# Mutating a nanobody against an ABM domain protein

Our target was an ABM domain-containing protein from Reichenbachiella, possibly just one domain of it, and our binder was a nanobody. The effects you'll hear about, structures and outcomes alike, were predicted by computation and remain plausible but untested.

Here is the target: MYRVIWRYRVESERIKDFLKVYDSKGDWVQLFSKSPDYVKTELFCETETNQMFITIDYWTSKEAYQEFYKKHKKEVDLIDALGDNMTSLEERVAELMT

And the starting nanobody: QVQLQESGGGLVQAGGSLRLSCAASGSTFRIKEMGWYRQAPGKEREFVAGIDRFGITDYADSVKGRFTISRDNDTVYLQMNSLKPEDTAVYYCAASLIMSWGNEDLVDYWGQGTQVTVSS

A model of the two together, with the target as the first chain:
């Protein structure tokens, strides 16, 4: 199981828009669901602020994750650009293998 | 603004290896792609390797199988193996706020360059 952990600071007035793209029914999950190797995305709000969010993306393997992103790079780039206007921080926190 | 600091250049014999590093500092969270370009004397600057924020890599054909780009947050590395005299150039770190896909006109920030010299 390959996991990628992201952390975001979201502009307070854009949180509703952010959730539409990043939640379990959002644009990212809809794109990733085209792959049989995509498992799920979990979205969390950090307890200390209402503006810090964490996503955990689950894939069957790192190779499947890389292959999907490469194959669908135009779609990935378009959805990624939606987030640029909503966030003041985006970072990949970790990659995990289990 | 973003600043890029390269390190790891130098002189090496053909067949040898070098590892370049590039540390990005400043307002780095908007960087979509980091990578390396090189310019040999009398030639145009050319794309060497790039890595996007999702970890997806791309390479110039001339370096595939010999060079490996990797990223740890805001630092990018270029492992250069099986070096040839033709790899002699100034290597520039590059960072882009949009996907450049090897198009240097889309690069937003450049390092100062580090010399790599491969002797026969």
């Amino acid at each position: 199981m390959y996991r990628v952990i992201w952390r975001y600071r979201v502009e307070s007035e854009r949180i509703k828009d952010f959730l539409k793209v990043y939640d379990s029914k959002g644009d990212w999950v809809q794109l990733f669901s085209k792959s049989p190797d995509y498992v799920k995305t979990e979205l969390f709000c950090e307890t200390e602020t209402n503006q810090m969010f964490i996503t955990i993306d689950y894939w069957t393997s790192k190779e499947a994750y890389q292959e999907f992103y490469k194959k669908h790079k135009k779609e990935v780039d378009l959805i990624d650009a939606l987030g640029d206007n909503m966030t003041s921080l985006e970072e990949r926190v970790a990659e995990l293998m289990t | 603004q973003v600043q890029l600091q390269e390190s790891g250049g130098g002189l090496v014999q053909a067949g040898g290896s070098l590892r370049l590093s590039c540390a990005a500092s400043g307002s780095t969270f908007r960087i979509k792609e980091m990578g390396w370009y090189r310019q040999a004397p009398g030639k145009e600057r050319e794309f060497v390797a790039g890595i996007d924020r999702f970890g997806i890599t791309d390479y110039a054909d001339s370096v595939k199988g010999r060079f490996t780009i990797s990223r740890d947050n805001d630092t990018v590395y270029l492992q250069m193996n099986s070096l040839k005299p033709e790899d002699t150039a100034v290597y520039y770190c590059a960072a882009s706020l949009i996907m450049s896909w090897g198009n240097e006109d889309l690069v937003d920030y450049w390092g100062q360059g580090t010399q790599v010299t491969v002797s026969s």

Residues are numbered sequentially along each chain, without an antibody numbering scheme. The target's site lay across helices and strands. The helices supplied aromatic residues such as Y65 and Y69, the lysines K70 and K73, and the acidic D77, D80 and D84. The strands added W6 and the stretch from S88 to R92.

The nanobody met this surface with all three CDR loops. A script chose the mutations, and we compared each mutant with the best so far, which I'll call the working design.

## 1. I56→V

The I56→V mutant, in CDR2, was expected to bind more strongly than the starting nanobody, and became the working design. Isoleucine had rested against the target's Q66, Y69 and K70. Valine kept Y69 and K70, while the binder's G55 and T57 gained backbone hydrogen bonds to Q66 and K70, respectively. Perhaps the shorter side chain let the loop settle closer.

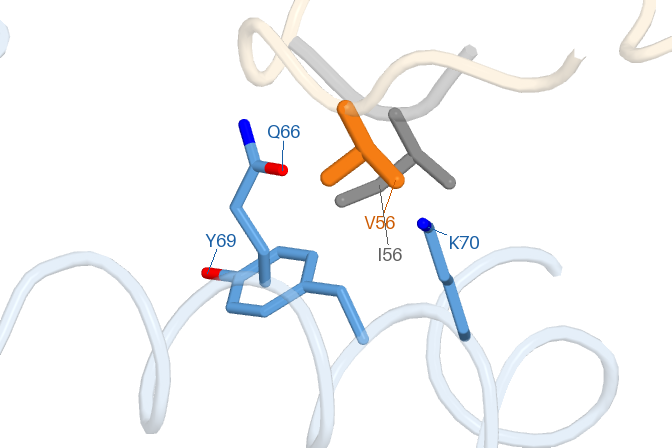
I56→V, with the old side chain in gray, the new one in orange and the target's Q66, Y69 and K70 in blue. Here and below, any dashes link polar atoms that lie close in one sampled model; the discussion ignores those that don't recur across predictions.

## 2. G55→N

Grafting G55→N onto the working design greatly loosened its predicted grip. This CDR2 glycine had made a backbone hydrogen bond to the target's Q66, but the mutant could not be placed reliably. Glycine allows backbone angles that most residues resist, and this loop may need that freedom, or simply lack room for a side chain.

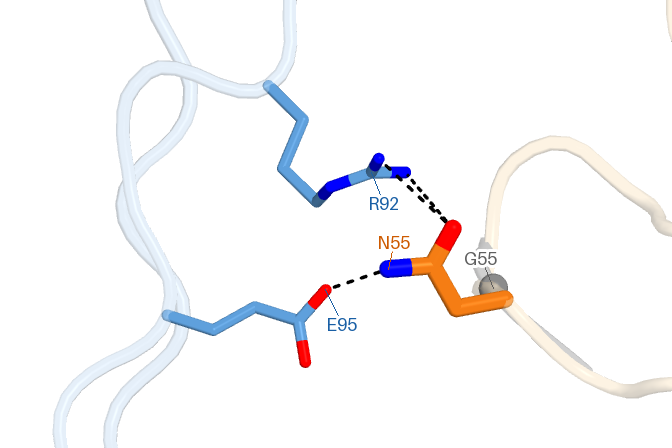
G55→N, shown with the target's R92 and E95.

## 3. F54→V

With F54→V, the binder's modelled hold weakened sharply. This CDR2 phenylalanine had nestled among the target's W6, W28, Y69, V76 and D80, its backbone hydrogen-bonded to Y65. Valine left no dependable picture of the complex. It is hydrophobic too, but probably too short to fill that largely aromatic pocket.

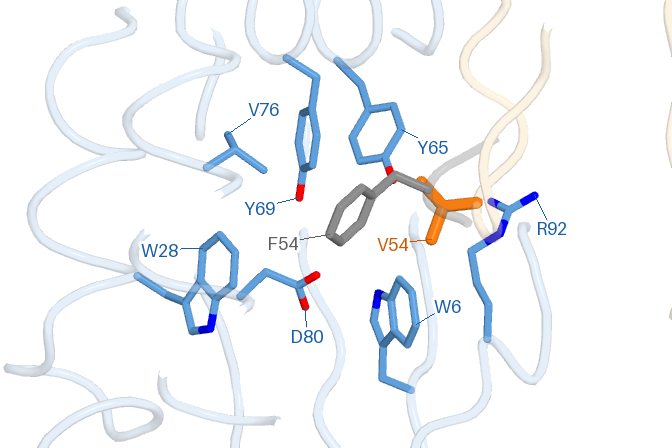
F54→V laid onto the earlier pose, among the target's W6, W28, Y69, V76 and D80.

## 4. K32→P

The K32→P mutant was predicted to bind far more weakly than the working design. In CDR1, the lysine had formed salt bridges with the target's D80 and D84. With proline, the binder's position became uncertain. Losing a positive charge beside those acids is the likely explanation, and proline may also have strained the loop.

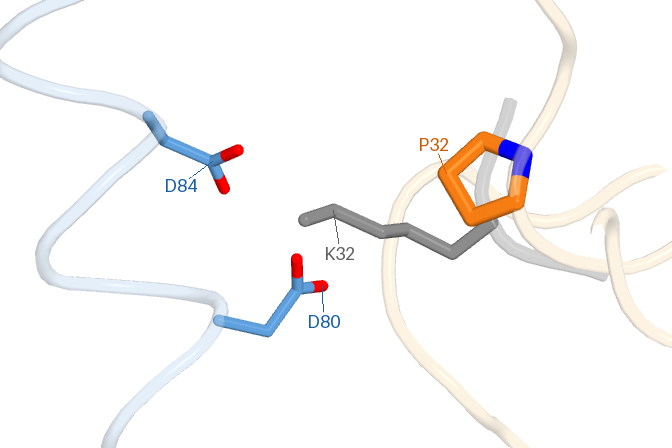
K32→P laid onto the earlier pose, beside the target's D80 and D84.

## 5. R53→K

Bringing R53→K into CDR2 improved the computed grip, and we carried it forward. Both residues formed salt bridges with the target's D80 and E90 and touched W6, but lysine lay against D80 where arginine had lain against E90. So the charge stayed, and the slimmer tip may have fitted better between the acids.

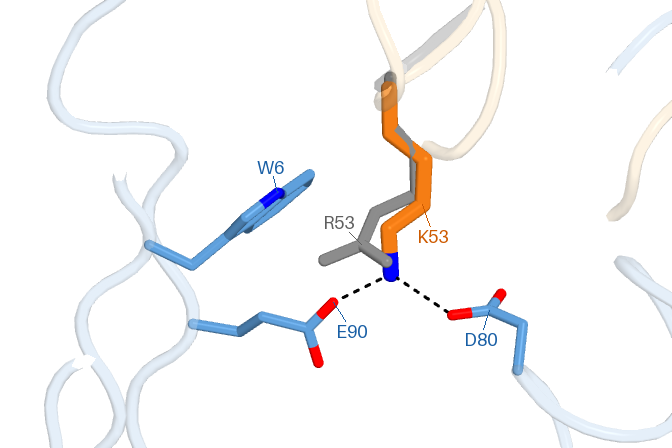
R53→K with the target's W6, D80 and E90.

## 6. F54→W

With F54→W, the predicted hold loosened greatly. Tryptophan touched the same pocket residues as phenylalanine, but look at the backbone: its hydrogen bonds to the target's Y65 and R92 were gone. The binder's G55 and T57 also lost their bonds to Q66, and K53 left W6. In this setting, the larger ring seemed to push CDR2 out of position.

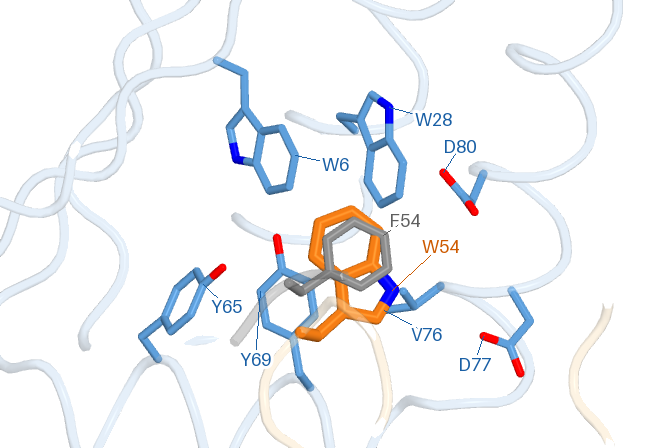
F54→W among the target's W6, W28, Y65, Y69, V76 and D80.

## 7. D58→Y

The D58→Y mutant was expected to bind on par with the working design, so we kept aspartate. That CDR2 residue had no lasting contact with the target, whereas tyrosine leaned on the target's K70. An aromatic ring can lie comfortably along a lysine chain, but here the added contact brought no clear benefit.

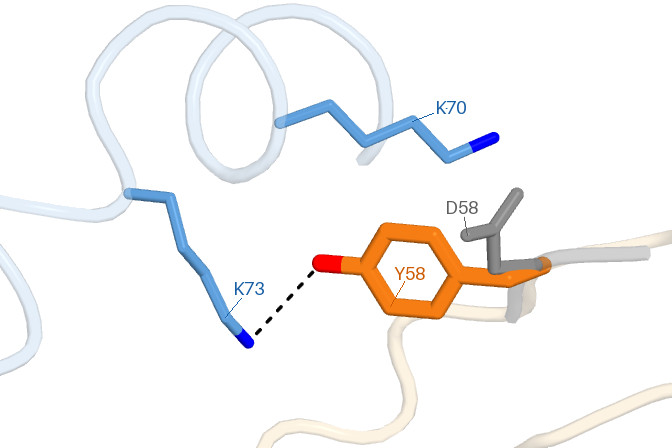
D58→Y near the target's K70 and K73.

## 8. T57→K

Putting T57→K into CDR2 loosened the modelled grip. Threonine had made backbone hydrogen bonds to the target's Q66 and K70. Lysine kept no regular contact, and the binder's G55 lost its bond to Q66 too. A long, positive side chain may have unsettled the loop or been repelled by the target's K70.

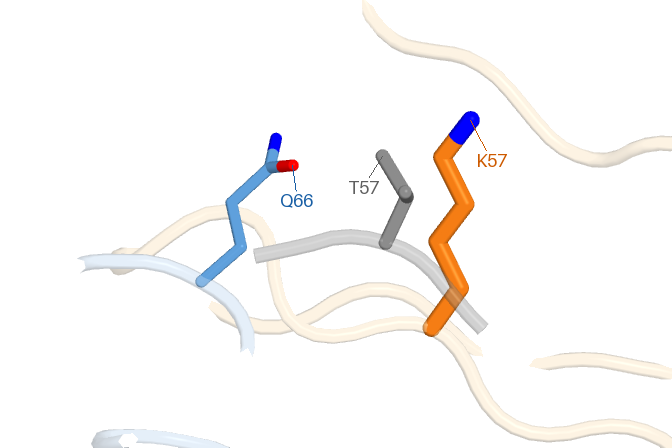
T57→K beside the target's Q66.

## 9. K32→Y

With K32→Y, the computed hold became far weaker. No reliable arrangement emerged once tyrosine replaced the lysine that had paired with the target's D80 and D84. Tyrosine can donate a hydrogen bond, but it is neutral and bulky, which again suggested that these acids wanted a positive partner.

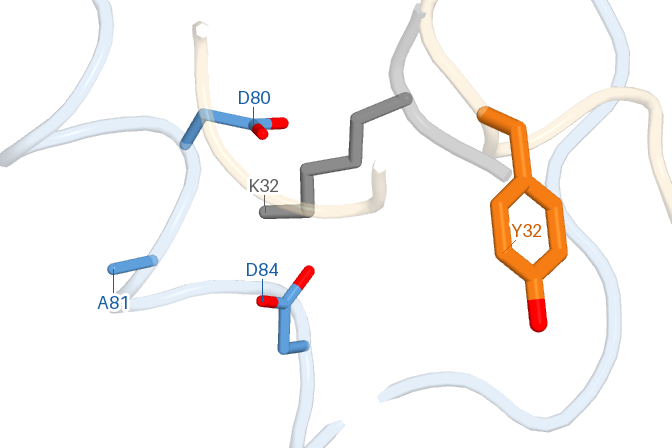
K32→Y laid onto the earlier pose, near the target's D80, A81 and D84.

## 10. T57→V

The T57→V mutant was predicted to bind about as well as the working design, which kept threonine. Valine preserved the backbone hydrogen bonds to the target's Q66 and K70, so the hydroxyl appeared dispensable. Threonine and valine share a compact, branched shape that lysine lacks, and that shape may hold the backbone in place.

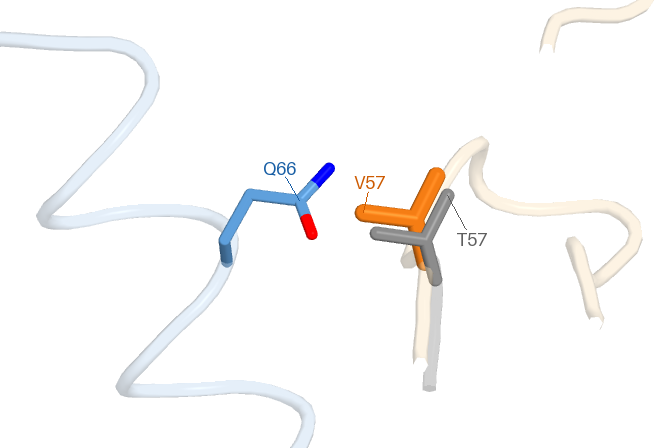
T57→V beside the target's Q66.

## 11. F54→G

Grafting F54→G onto the working design severely weakened its predicted grip. Without the ring that had sat among the target's W6, W28, Y69 and V76, the binder found no convincing position. As with valine, the pocket was presumably left unfilled.

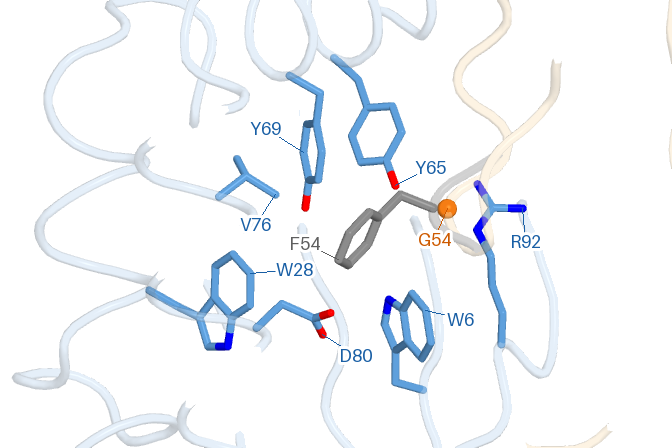
F54→G laid onto the earlier pose, among the target's W6, W28, Y69 and V76.

## 12. R30→H

With R30→H, the modelled hold was essentially unchanged, and arginine stayed. This CDR1 residue had touched the target's D84 and hydrogen-bonded to the backbone of D84 and T87. Histidine made no persistent contact, and the binder's K53 slipped off W6. Evidently, contacts can look useful and still contribute little.

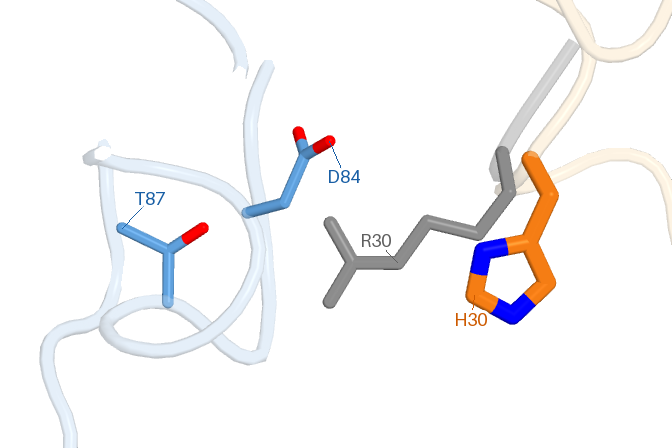
R30→H with the target's D84 and T87.

## 13. V56→A

The V56→A mutant was expected to bind much more weakly than the working design. By now, valine lay against the target's Q66, Y69 and K70, and with alanine the complex could not be modelled with confidence. Trimming isoleucine had helped, but a lone methyl group was probably too little to cover that helix surface.

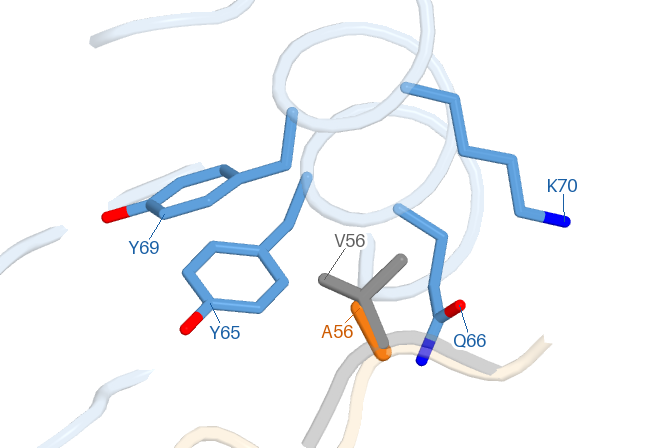
V56→A laid onto the earlier pose, against the target's Q66, Y69 and K70.

## 14. K53→G

Introducing K53→G greatly loosened the computed grip. Lysine had touched the target's W6 and paired its charge with D80 and E90, while the glycine mutant had no trustworthy placement. Since arginine had also served here, the position seemed to need a long, positive side chain.

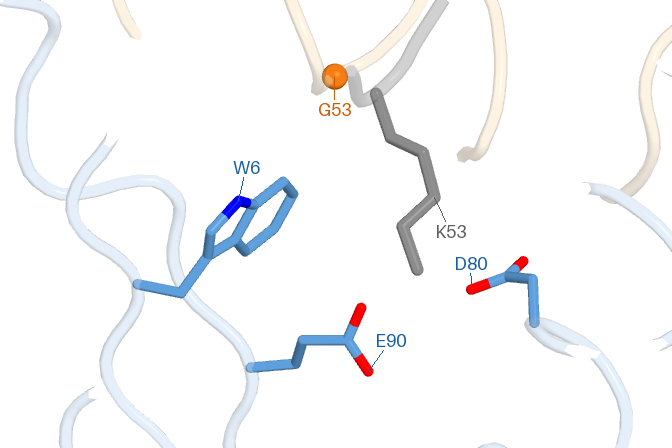
K53→G laid onto the earlier pose, near the target's W6, D80 and E90.

## 15. D52→A, F54→W and L106→G

With D52→A and F54→W in CDR2 and L106→G in CDR3, the predicted hold tightened, and all three entered the working design. Neither position 52 nor 106 had a lasting target contact just before or after the change. The binder's K53 no longer lay against W6 and D80, though its salt bridges remained.

Remember that F54→W alone had fared much worse. This time, tryptophan filled the pocket and kept the backbone hydrogen bonds to the target's Y65 and R92. The smaller residues may have let the loops accommodate it, but we could not credit any single mutation.

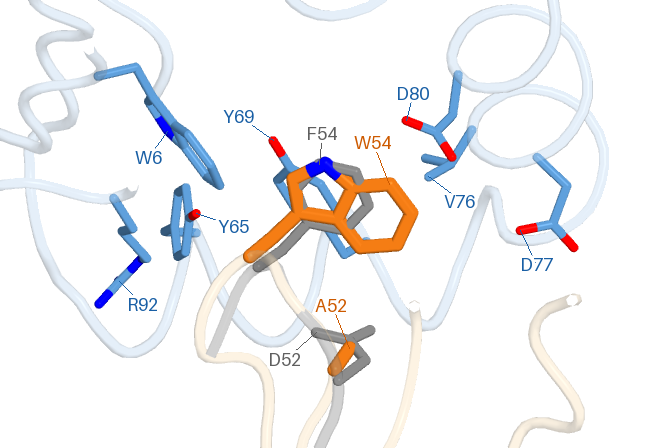
F54→W and D52→A, with the target's W6, Y65, Y69, V76, D80 and R92.

## 16. D58→Y

On this new background, the D58→Y mutant was predicted to bind more strongly than the working design, and replaced it. Both aspartate and tyrosine only grazed the target's K70, so the contacts did not explain the gain. The same mutation had made little difference earlier, suggesting that its value depended on the surrounding residues.

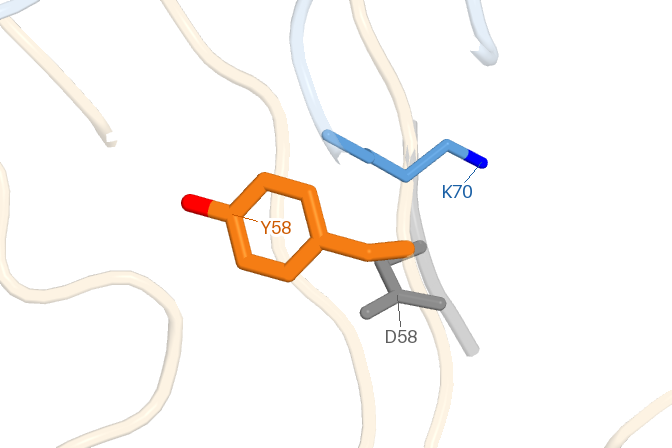
D58→Y near the target's K70.

## 17. W101→G

Placing W101→G in CDR3 loosened the modelled grip dramatically. Tryptophan had lain against the target's Y69 and K73 and hydrogen-bonded to D77, whereas glycine merely brushed K73. The binder's M99 picked up Y69 and K73, and Y58 settled on K70, but R30 lost its bonds to the backbone of D84 and T87. The new contacts apparently could not replace a broad ring with its own hydrogen-bond donor.

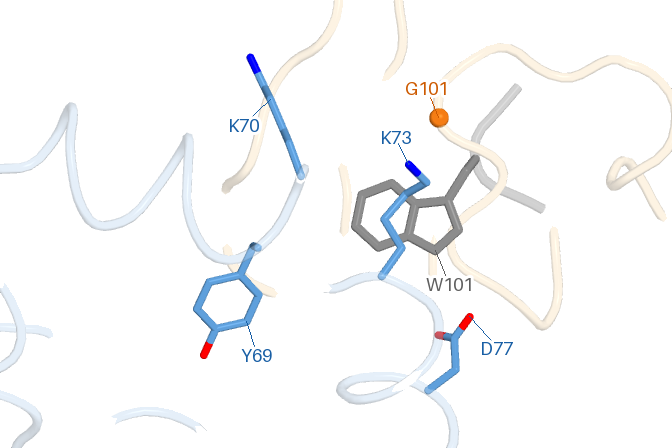
W101→G with the target's Y69, K70, K73 and D77.

## 18. K32→I

With K32→I, the predicted hold fell away steeply. Isoleucine could not reproduce lysine's salt bridges to the target's D80 and D84, and no well-defined complex emerged. Proline, tyrosine and isoleucine differ widely in shape, so their shared lack of charge was the simplest explanation.

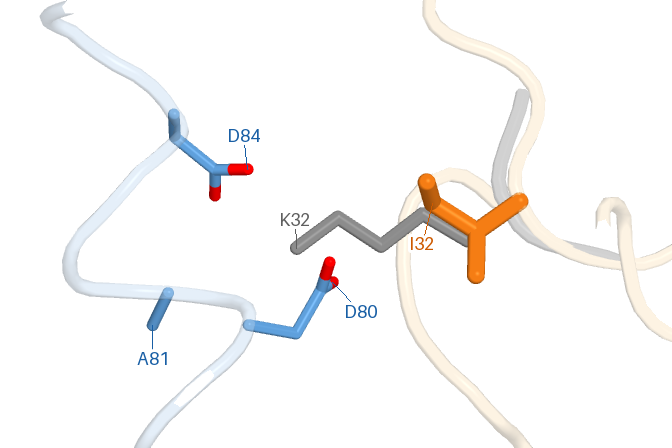
K32→I laid onto the earlier pose, near the target's D80, A81 and D84.

## What this target wants

The best design overall was mutant 16, carrying D52→A, R53→K, F54→W, I56→V, D58→Y and L106→G. It was predicted to bind far better than the starting nanobody, with a confidently modelled interface.

Here is its sequence: QVQLQESGGGLVQAGGSLRLSCAASGSTFRIKEMGWYRQAPGKEREFVAGIAKWGVTYYADSVKGRFTISRDNDTVYLQMNSLKPEDTAVYYCAASLIMSWGNEDGVDYWGQGTQVTVSS

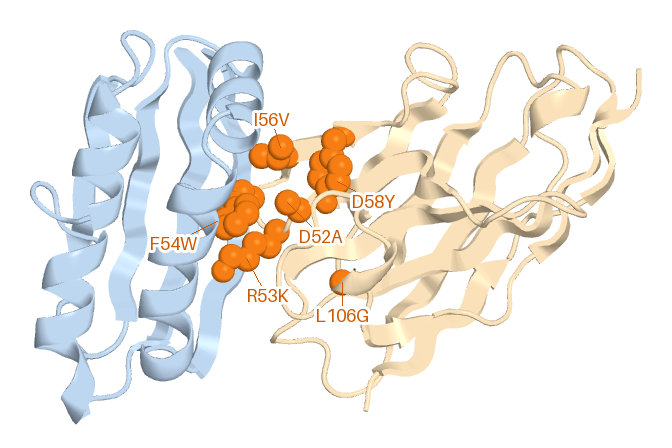
The final complex, with the target in pale blue, the binder in pale orange and the side chains that differ from the start as orange spheres.

So, what should you take home? The predictions favored positive charge facing the target's acids: the binder's K32 at D80 and D84, and its K53 at D80 and E90. They also favored aromatic anchors, with binder position 54 filling the pocket around W6, W28, Y69 and V76, and W101 covering Y69 and K73 while bonding to D77. At 54, tryptophan was favored only in company with D52→A and L106→G.

Along the target's helix from Q66 to K70, the preference was for a close-fitting CDR2, with glycine at 55, valine at 56, and threonine or valine at 57. The binder's R30 was replaceable by histidine, and Y58 helped only in the later background.

Finally, the predictions argued against removing the charge at 32 or 53, shrinking the rings at 54 or 101, cutting 56 down to alanine, and introducing asparagine at 55 or lysine at 57, where the loop's backbone met the target.